Replacements in a minibinder against a DUF922 domain-containing protein

The starting design was a 65-residue minibinder that lay stretched across a DUF922 domain-containing protein from Acetobacteraceae, pairing its strands with the target's. All structures and outcomes here came from computing and comparing predicted interfaces, and none was measured.

Target sequence: MDPEPRVLSPVPAATLRREAGGHDDGPFPHHLGLTVSRVEWRTDITARSRGTSRGPVCAVPAEVRLRLLHAEHTIRLAKEVPAGGCLAREVLAHERRHAELNRRTLRDAAAELRIALRAWANSVEMFAPDVATAAQLMQEDLSRALEPALARLRAAREEGHAAIDTAEEYRRLGRVCPTDQRRLRAALRVQ

Starting binder: MPEIEIEVRLRGFAARAAKKLLRYFRERGERVSESDLPELVFRIRARRSPEEEVDSFPGRRRRRR

The predicted pose of the binder on its target:
């Protein structure tokens, strides 16, 4: 089971803006929360080959393992958001939607990759002049076979995150928790 | 670190490799039996770097208040 993201200690809103990839043209744009996700995958192929001492070899996969993980999955809030208050809960809830999208899209990608991996392993035959070349070609072929599912993962995340971060959502988060909004504005002016 | 693992194991793979090689030699007029085609097992491990992931697209939000 893919665990929930870790919620880290708050940092200044300006730090979140920089980490989100925004250019720092001034102090006014603010990010109140940030979800970071880094996906890593690893493949492990056990293959069997046959060949003569001086002739070509033919290699086929015998066992293939693919591991997918979030190498990083974290949420941070801006320190200017009043700790433990109404606004902090609203911002955290918003960031948890991003994290759940990340978890769901990873599961969906795993289901697609399972199908692609099985089809690949059942069809692959690497004919090469030696084992080292067969191994290289096999890994390259696997990478090509997995790429469509990985491209769909990237596209699904881009689309899903954009669907969460709408102008309407930003307006909503600017109106909730009026007392905490006043405190936030005061904290940002001092900064 | 939690991970999702996918595993595929195959039967008959050695026969497939031998069949391909026997066809190759037959087409070139050489007589080779399956016993002339020794088997070798090898492993390939690869890891994709984070820079090739969609992980650098965090949930950005800006607040002006």
């Amino acid at each position: 089971m893919d665990p929930e993201p870790r919620v880290l200690s708050p940092v200044p809103a300006a730090t979140l803006r920089r980490e989100a990839g925004g250019h720092d043209d001034g102090p006014f744009p603010h990010h109140l929360g940030l979800t970071v996700s880094r996906v890593e995958w690893r493949t492990d192929i056990t293959a069997r080959s046959r060949g003569t001492s001086r002739g070509p070899v033919c290699a086929v996969p015998a066992e293939v393992r693919l591991r997918l993980l979030h190498a990083e999955h974290t949420i941070r809030l801006a320190k200017e958001v009043p700790a433990g208050g109404c606004l902090a809960r609203e911002v955290l809830a918003h960031e948890r939607r991003h994290a759940e999208l990340n978890r769901r899209t990873l599961r969906d990608a795993a289901a697609e990759l399972r199908i692609a991996l099985r089809a690949w392993a059942n069809s692959v035959e690497m004919f090469a002049p030696d084992v080292a070349t067969a191994a290289q070609l096999m890994q390259e072929d696997l990478s090509r076979a997995l790429e469509p599912a990985l491209a769909r993962l990237r596209a699904a995340r881009e689309e899903g995150h954009a669907a969460i971060d709408t102008a309407e959502e930003y307006r909503r988060l600017g109106r909730v928790c009026p007392t905490d909004q006043r405190r936030l504005r005061a904290a940002l002016r001092v900064q | 670190m939690p991970e999702i693992e996918i595993e595929v194991r195959l039967r008959g793979f050695a026969a497939r490799a031998a069949k391909k090689l026997l066809r190759y030699f037959r087409e070139r007029g050489e007589r080779v039996s399956e016993s002339d085609l020794p088997e070798l097992v090898f492993r390939i491990r690869a890891r994709r770097s984070p820079e090739e992931e969609v992980d650098s697209f965090p949930g950005r939000r800006r607040r002006r208040r």

The binder's first strand ran beside target Val64 to Leu68, with binder Ile4, Ile6 and Val8 resting against a target helix. The binder's helix covered target Pro56, Cys58 and Phe127, and its long second strand followed target Trp41 to Ser49. Each round modified the best design so far, called the parent.

Round 1 tried V54E, which left predicted binding about the same. Binder Val54, in the third strand, had leaned on target Arg157. Glutamate found no lasting partner and the pose shifted, so no salt bridge replaced that contact. The starting design remained the parent.

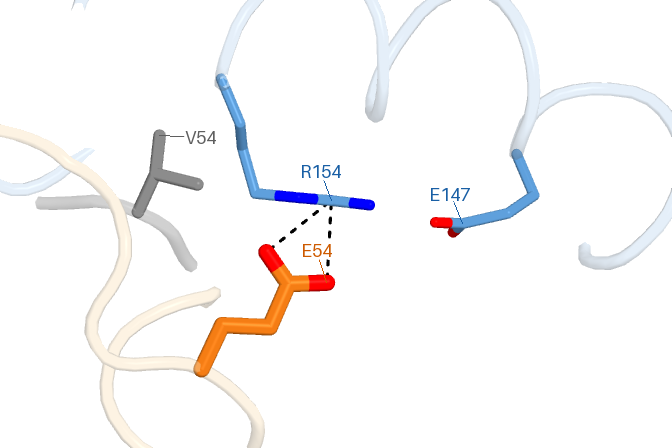
V54E near target Glu147 and Arg154, with the old binder overlaid on the new pose, the old side chain gray, the new one orange and target residues blue. Here and below, any dashes link polar atoms that lie close in one sampled model; the description keeps to bonds found in a majority of the models.

Round 2, E3V, made no real difference to predicted binding and was not kept. Valine touched target Arg67 and Leu69 as glutamate had, suggesting that this first-strand position did not need its charge.

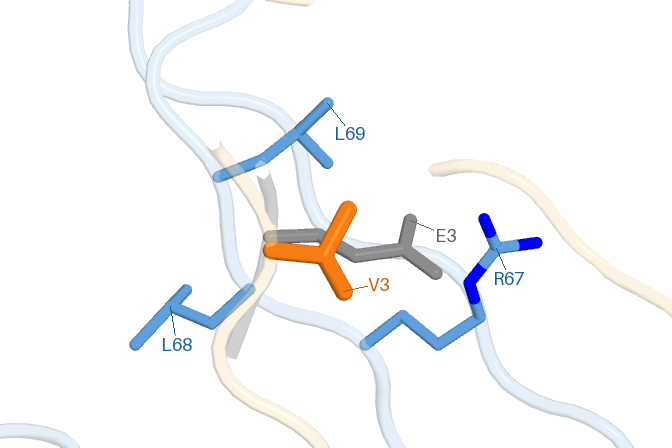
E3V beside target Arg67, Leu68 and Leu69.

In round 3, P50T was predicted to improve binding. Binder Pro50, in the loop after the second strand, had only grazed target Arg38 and Val39. Threonine hydrogen-bonded to the backbone of that valine through both its own backbone and its side chain. Proline has neither an amide hydrogen nor a hydroxyl, so the replacement probably let the strand pairing continue. Farther along, binder Asp55 and Ser56 gained hydrogen bonds to target His161 and His31, respectively. This design became the parent.

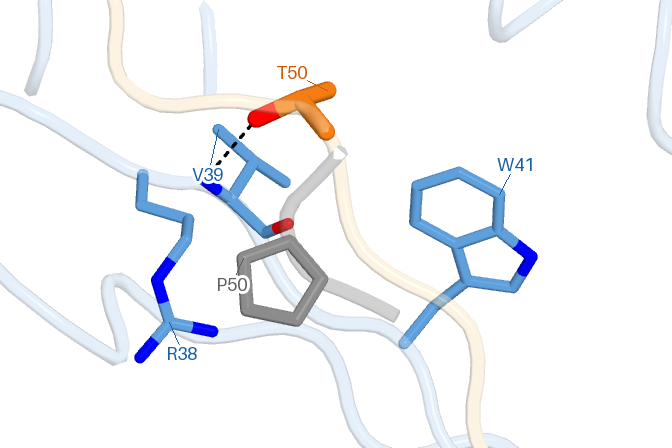
P50T with target Arg38, Val39 and Trp41.

Round 4 combined S49F and R64E, which were predicted to impair binding and were dropped. Binder Phe49 kept serine's contact with target Glu40 and also reached Arg38, while binder position 64 had no steady partner before or after. These contacts did not explain the loss, and neither replacement could be blamed alone.

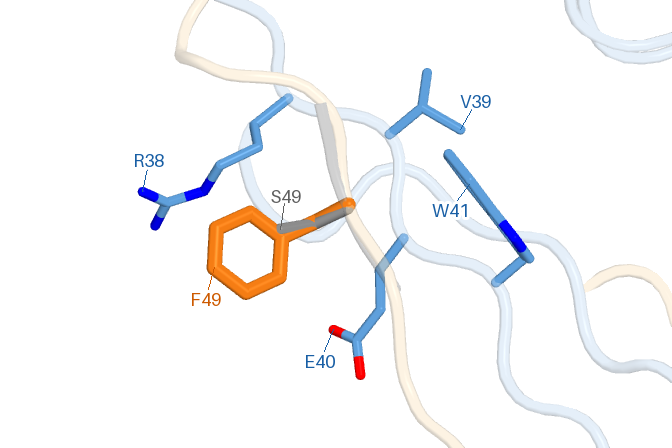
S49F alongside target Arg38, Val39, Glu40 and Trp41.

With V8I and S49Q in round 5, predicted binding held level. Binder Ile8 kept valine's backbone bond to target Val64 and its packing against Leu117 and Arg118. Binder Gln49 hydrogen-bonded to target Glu40, and binder Glu52 gained a salt bridge to target Arg38. Such polar contacts compete with water, which may be why they added little. The parent stayed.

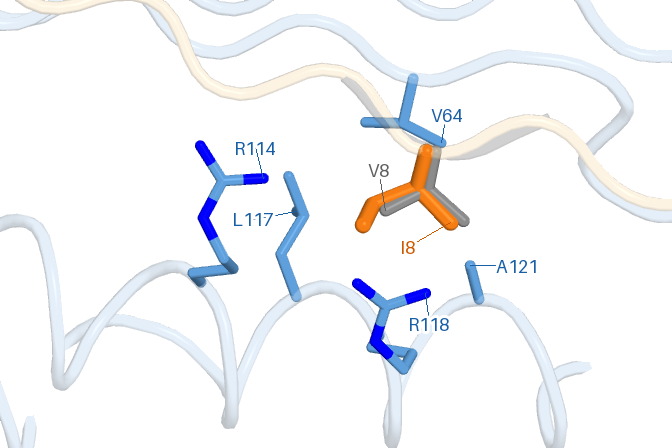
V8I among target Val64, Arg114, Leu117, Arg118 and Ala121.

Round 6 brought R45H, a neutral change for predicted binding that was not adopted. In the second strand, arginine's salt bridge to target Asp44 gave way to a histidine hydrogen bond with the same residue, apparently an adequate substitute.

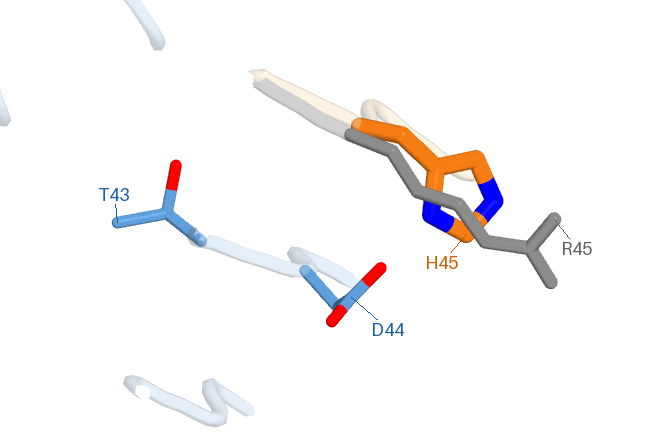
R45H next to target Thr43 and Asp44.

S49Q and E52I, paired in round 7, were predicted to impair binding. Binder Gln49 now only brushed the target strand, and binder position 52 moved from target Val36 to Arg38. Isoleucine removed a possible repulsion with target Glu72, but binder Phe57 lost a hydrogen bond to target Glu95. Since S49Q had been tolerated in round 5, E52I was the likelier cause, though it was never tried alone. Both were discarded.

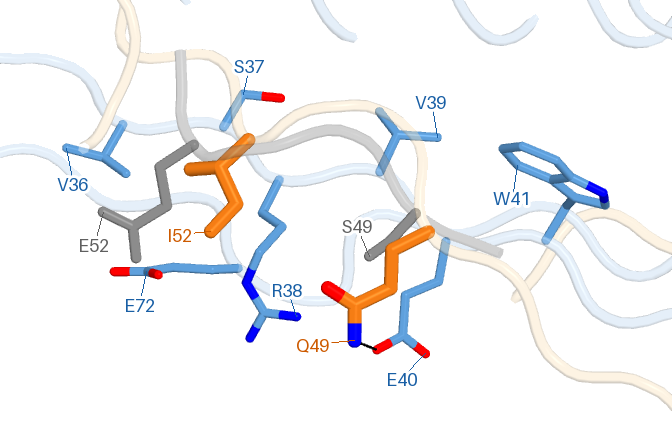
E52I and S49Q with target Val36 through Trp41 and Glu72.

Round 8 introduced V54L and D55N without appreciably moving predicted binding. Binder Leu54 still touched target Leu34, trading Ala20 for Val36. Binder Asn55 preserved aspartate's backbone pairing with target Thr35 and its contacts with His98 and His161, so the negative charge seemed dispensable. Neither was carried forward.

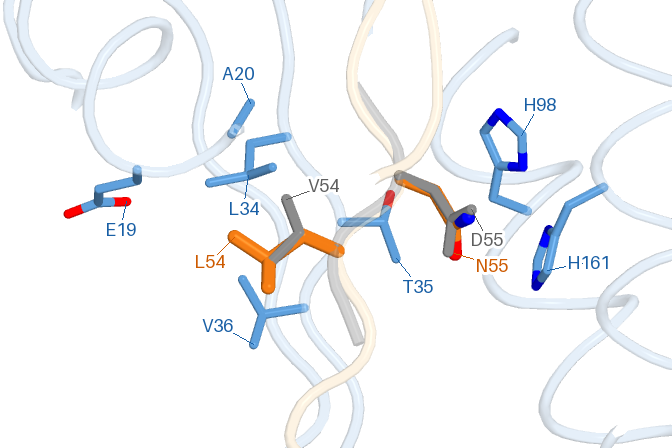
V54L and D55N near target Ala20, Leu34, Thr35, Val36, His98 and His161.

For A46S in round 9, predicted binding roughly matched the parent, which stayed. Serine kept the second strand's backbone bond to target Thr43 and added a side-chain hydrogen bond there, but gave up alanine's contact with target Gln139, plausibly an even trade.

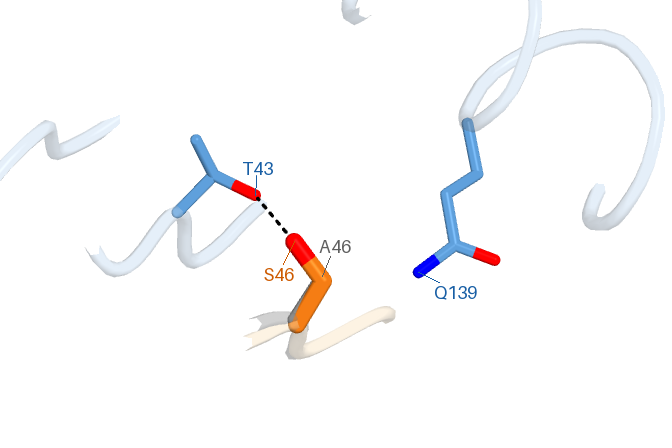
A46S with target Thr43 and Gln139.

Round 10 put V8I together with R63P, and predicted binding was essentially unchanged. Binder Ile8 again sat as valine had. Proline removed the hydrogen bond from binder Arg63 to the backbone of target Glu19, suggesting that this contact near the binder's tail mattered little. The pair was set aside.

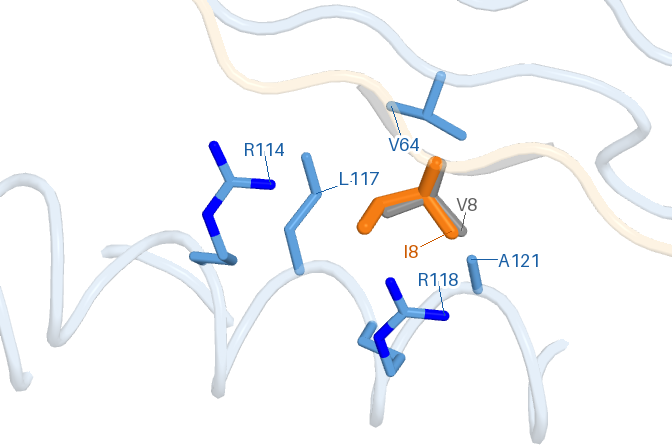
V8I facing target Val64, Arg114, Leu117, Arg118 and Ala121.

In round 11, P2Y and S56L were predicted to improve binding greatly. Binder Pro2 had lacked a stable contact in the parent. Tyrosine lay against target Asp2, Leu106, Arg107 and Ala110 and took over the backbone pairing with target Leu68. The first strand thereby slid by two residues: binder Ile4 now paired with target Leu66, and binder Val8 with target Ala62. Because side chains alternate along a strand, such a shift in register keeps the same hydrophobic face toward the target.

In the third strand, binder Leu56 exchanged serine's hydrogen bond to target His31 for packing against Ala20, His31 and Leu34, a largely nonpolar patch suited to leucine. Either replacement could have contributed, and both went into the new parent.

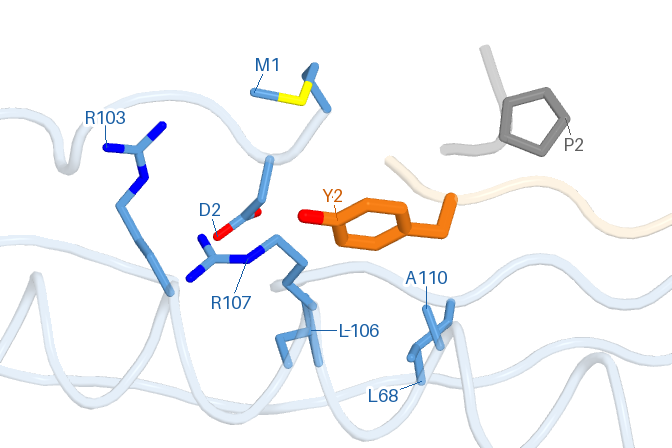
P2Y near target Asp2, Leu68, Leu106, Arg107 and Ala110, with the old binder overlaid on the new pose.

Round 12 tested E7V with K20R, a pair predicted to impair binding and not retained. Binder Val7 rested on target Glu63 and Arg65, where glutamate had made little contact. In the binder's helix, Arg20 touched target Cys58, Glu125 and Phe127 but lacked lysine's salt bridge to Glu125. The first strand also slipped back, with binder Ile4 displacing Tyr2 opposite target Leu68. Either the missing bridge or the slip might have been responsible.

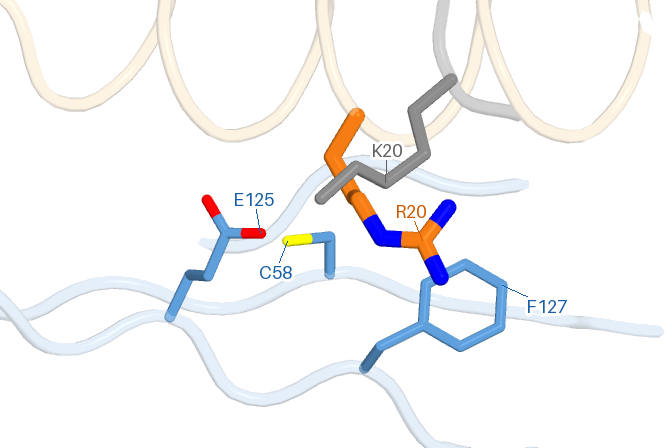
K20R beside target Cys58, Glu125 and Phe127.

Predicted binding stayed about level with F42M in round 13, and the parent stood. Methionine kept the second strand's backbone bond to target Ala47 and the packing on Ala47, Val131 and Ala135, though it missed Ser49 and Ala59. A flexible hydrophobic side chain seemed to serve about as well as the ring.

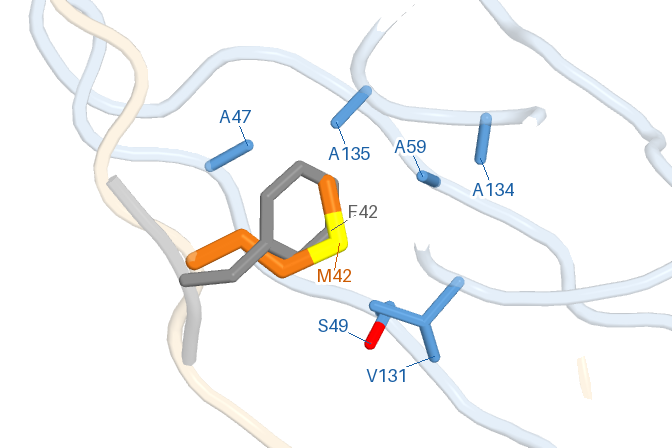
F42M among target Ala47, Ser49, Ala59, Val131, Ala134 and Ala135.

Round 14 tried V8I alone, and it was predicted to impair binding severely. In this parent, binder Val8 sat against target Pro61, Ala62 and Ala121. Isoleucine returned to the earlier site by target Val64, Leu117 and Arg118, and binder Tyr2 lost its pairing with target Leu68. The larger side chain may have fitted the old site better, which would explain why it was tolerated in rounds 5 and 10, before the strand had moved. Valine stayed.

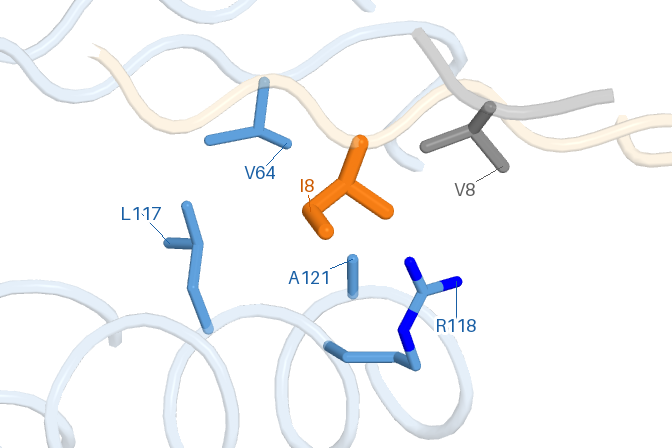
V8I with target Val64, Leu117, Arg118 and Ala121, the old binder overlaid on the new pose.

Y24W, in round 15, was predicted to impair binding sharply and was rejected. Tryptophan on the binder's helix touched target Pro56 and Phe127 just as tyrosine had, so local contacts offered no explanation. The first strand again fell back to its earlier register, which may account for the loss, though its link to this replacement was unclear.

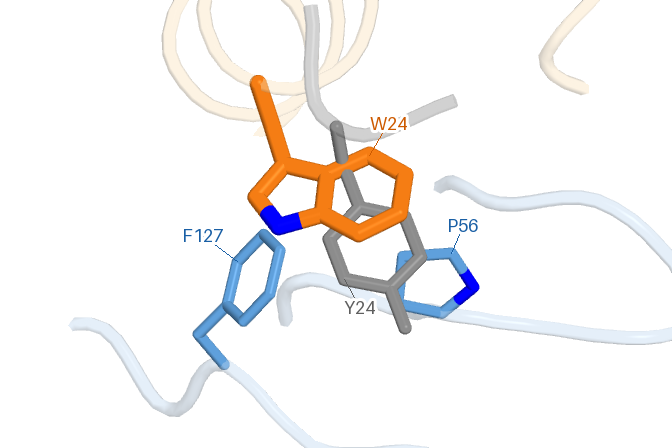
Y24W against target Pro56 and Phe127.

Round 16 revisited A46S on the newer parent, with no appreciable effect on predicted binding. Serine again swapped contact with target Gln139 for a hydrogen bond to target Thr43, and alanine was retained.

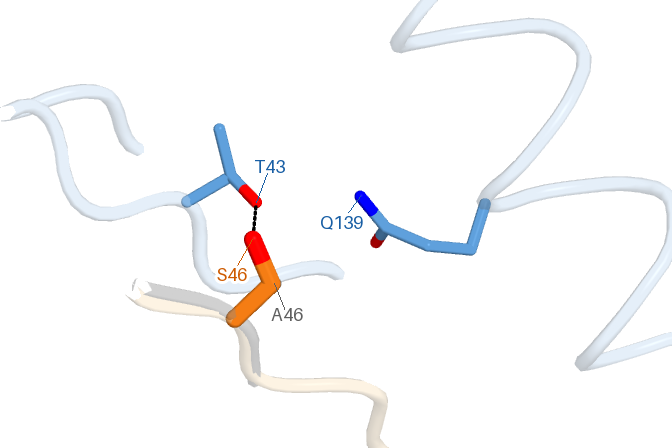
A46S beside target Thr43 and Gln139.

The best design overall came from round 11. It carried P2Y, P50T and S56L and was predicted to bind far better than the start, with a confidently modelled interface.

Final binder: MYEIEIEVRLRGFAARAAKKLLRYFRERGERVSESDLPELVFRIRARRSTEEEVDLFPGRRRRRR

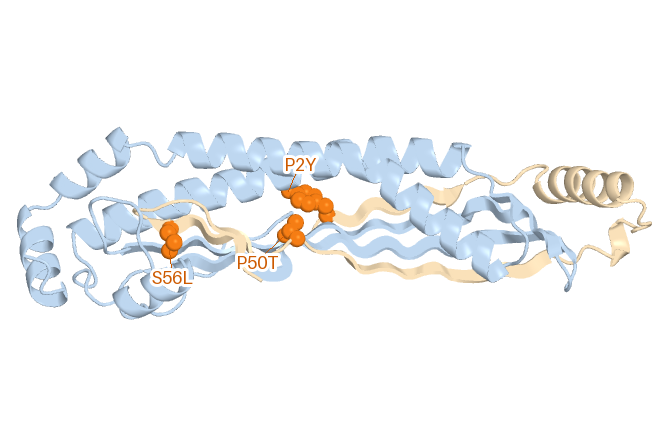
The final complex, with the target pale blue, the binder pale orange and side chains that differ from the start as orange spheres.

Taken together, the predictions favored a binder that paired its backbone along the target's strands and covered the neighboring nonpolar patches. In the binder's first strand, that meant tyrosine at position 2, isoleucines at 4 and 6, and the smaller valine at 8. Farther along, they favored a hydrophobic side chain at 42, a hydrogen-bonding threonine over proline at 50, and leucine at 56, whose benefit was never separated from that of Tyr2. Binder Ile44 and Phe57 also packed into the interface but were never varied.

Extra polar contacts from binder positions 46 and 49 brought no predicted gain. The predictions argued against isoleucine at 8 once the strand had shifted, tryptophan at 24, and the pairs S49F with R64E, S49Q with E52I, and E7V with K20R. Above all, they favored keeping binder Tyr2 paired with target Leu68, since every variant that lost this pairing was predicted to impair binding.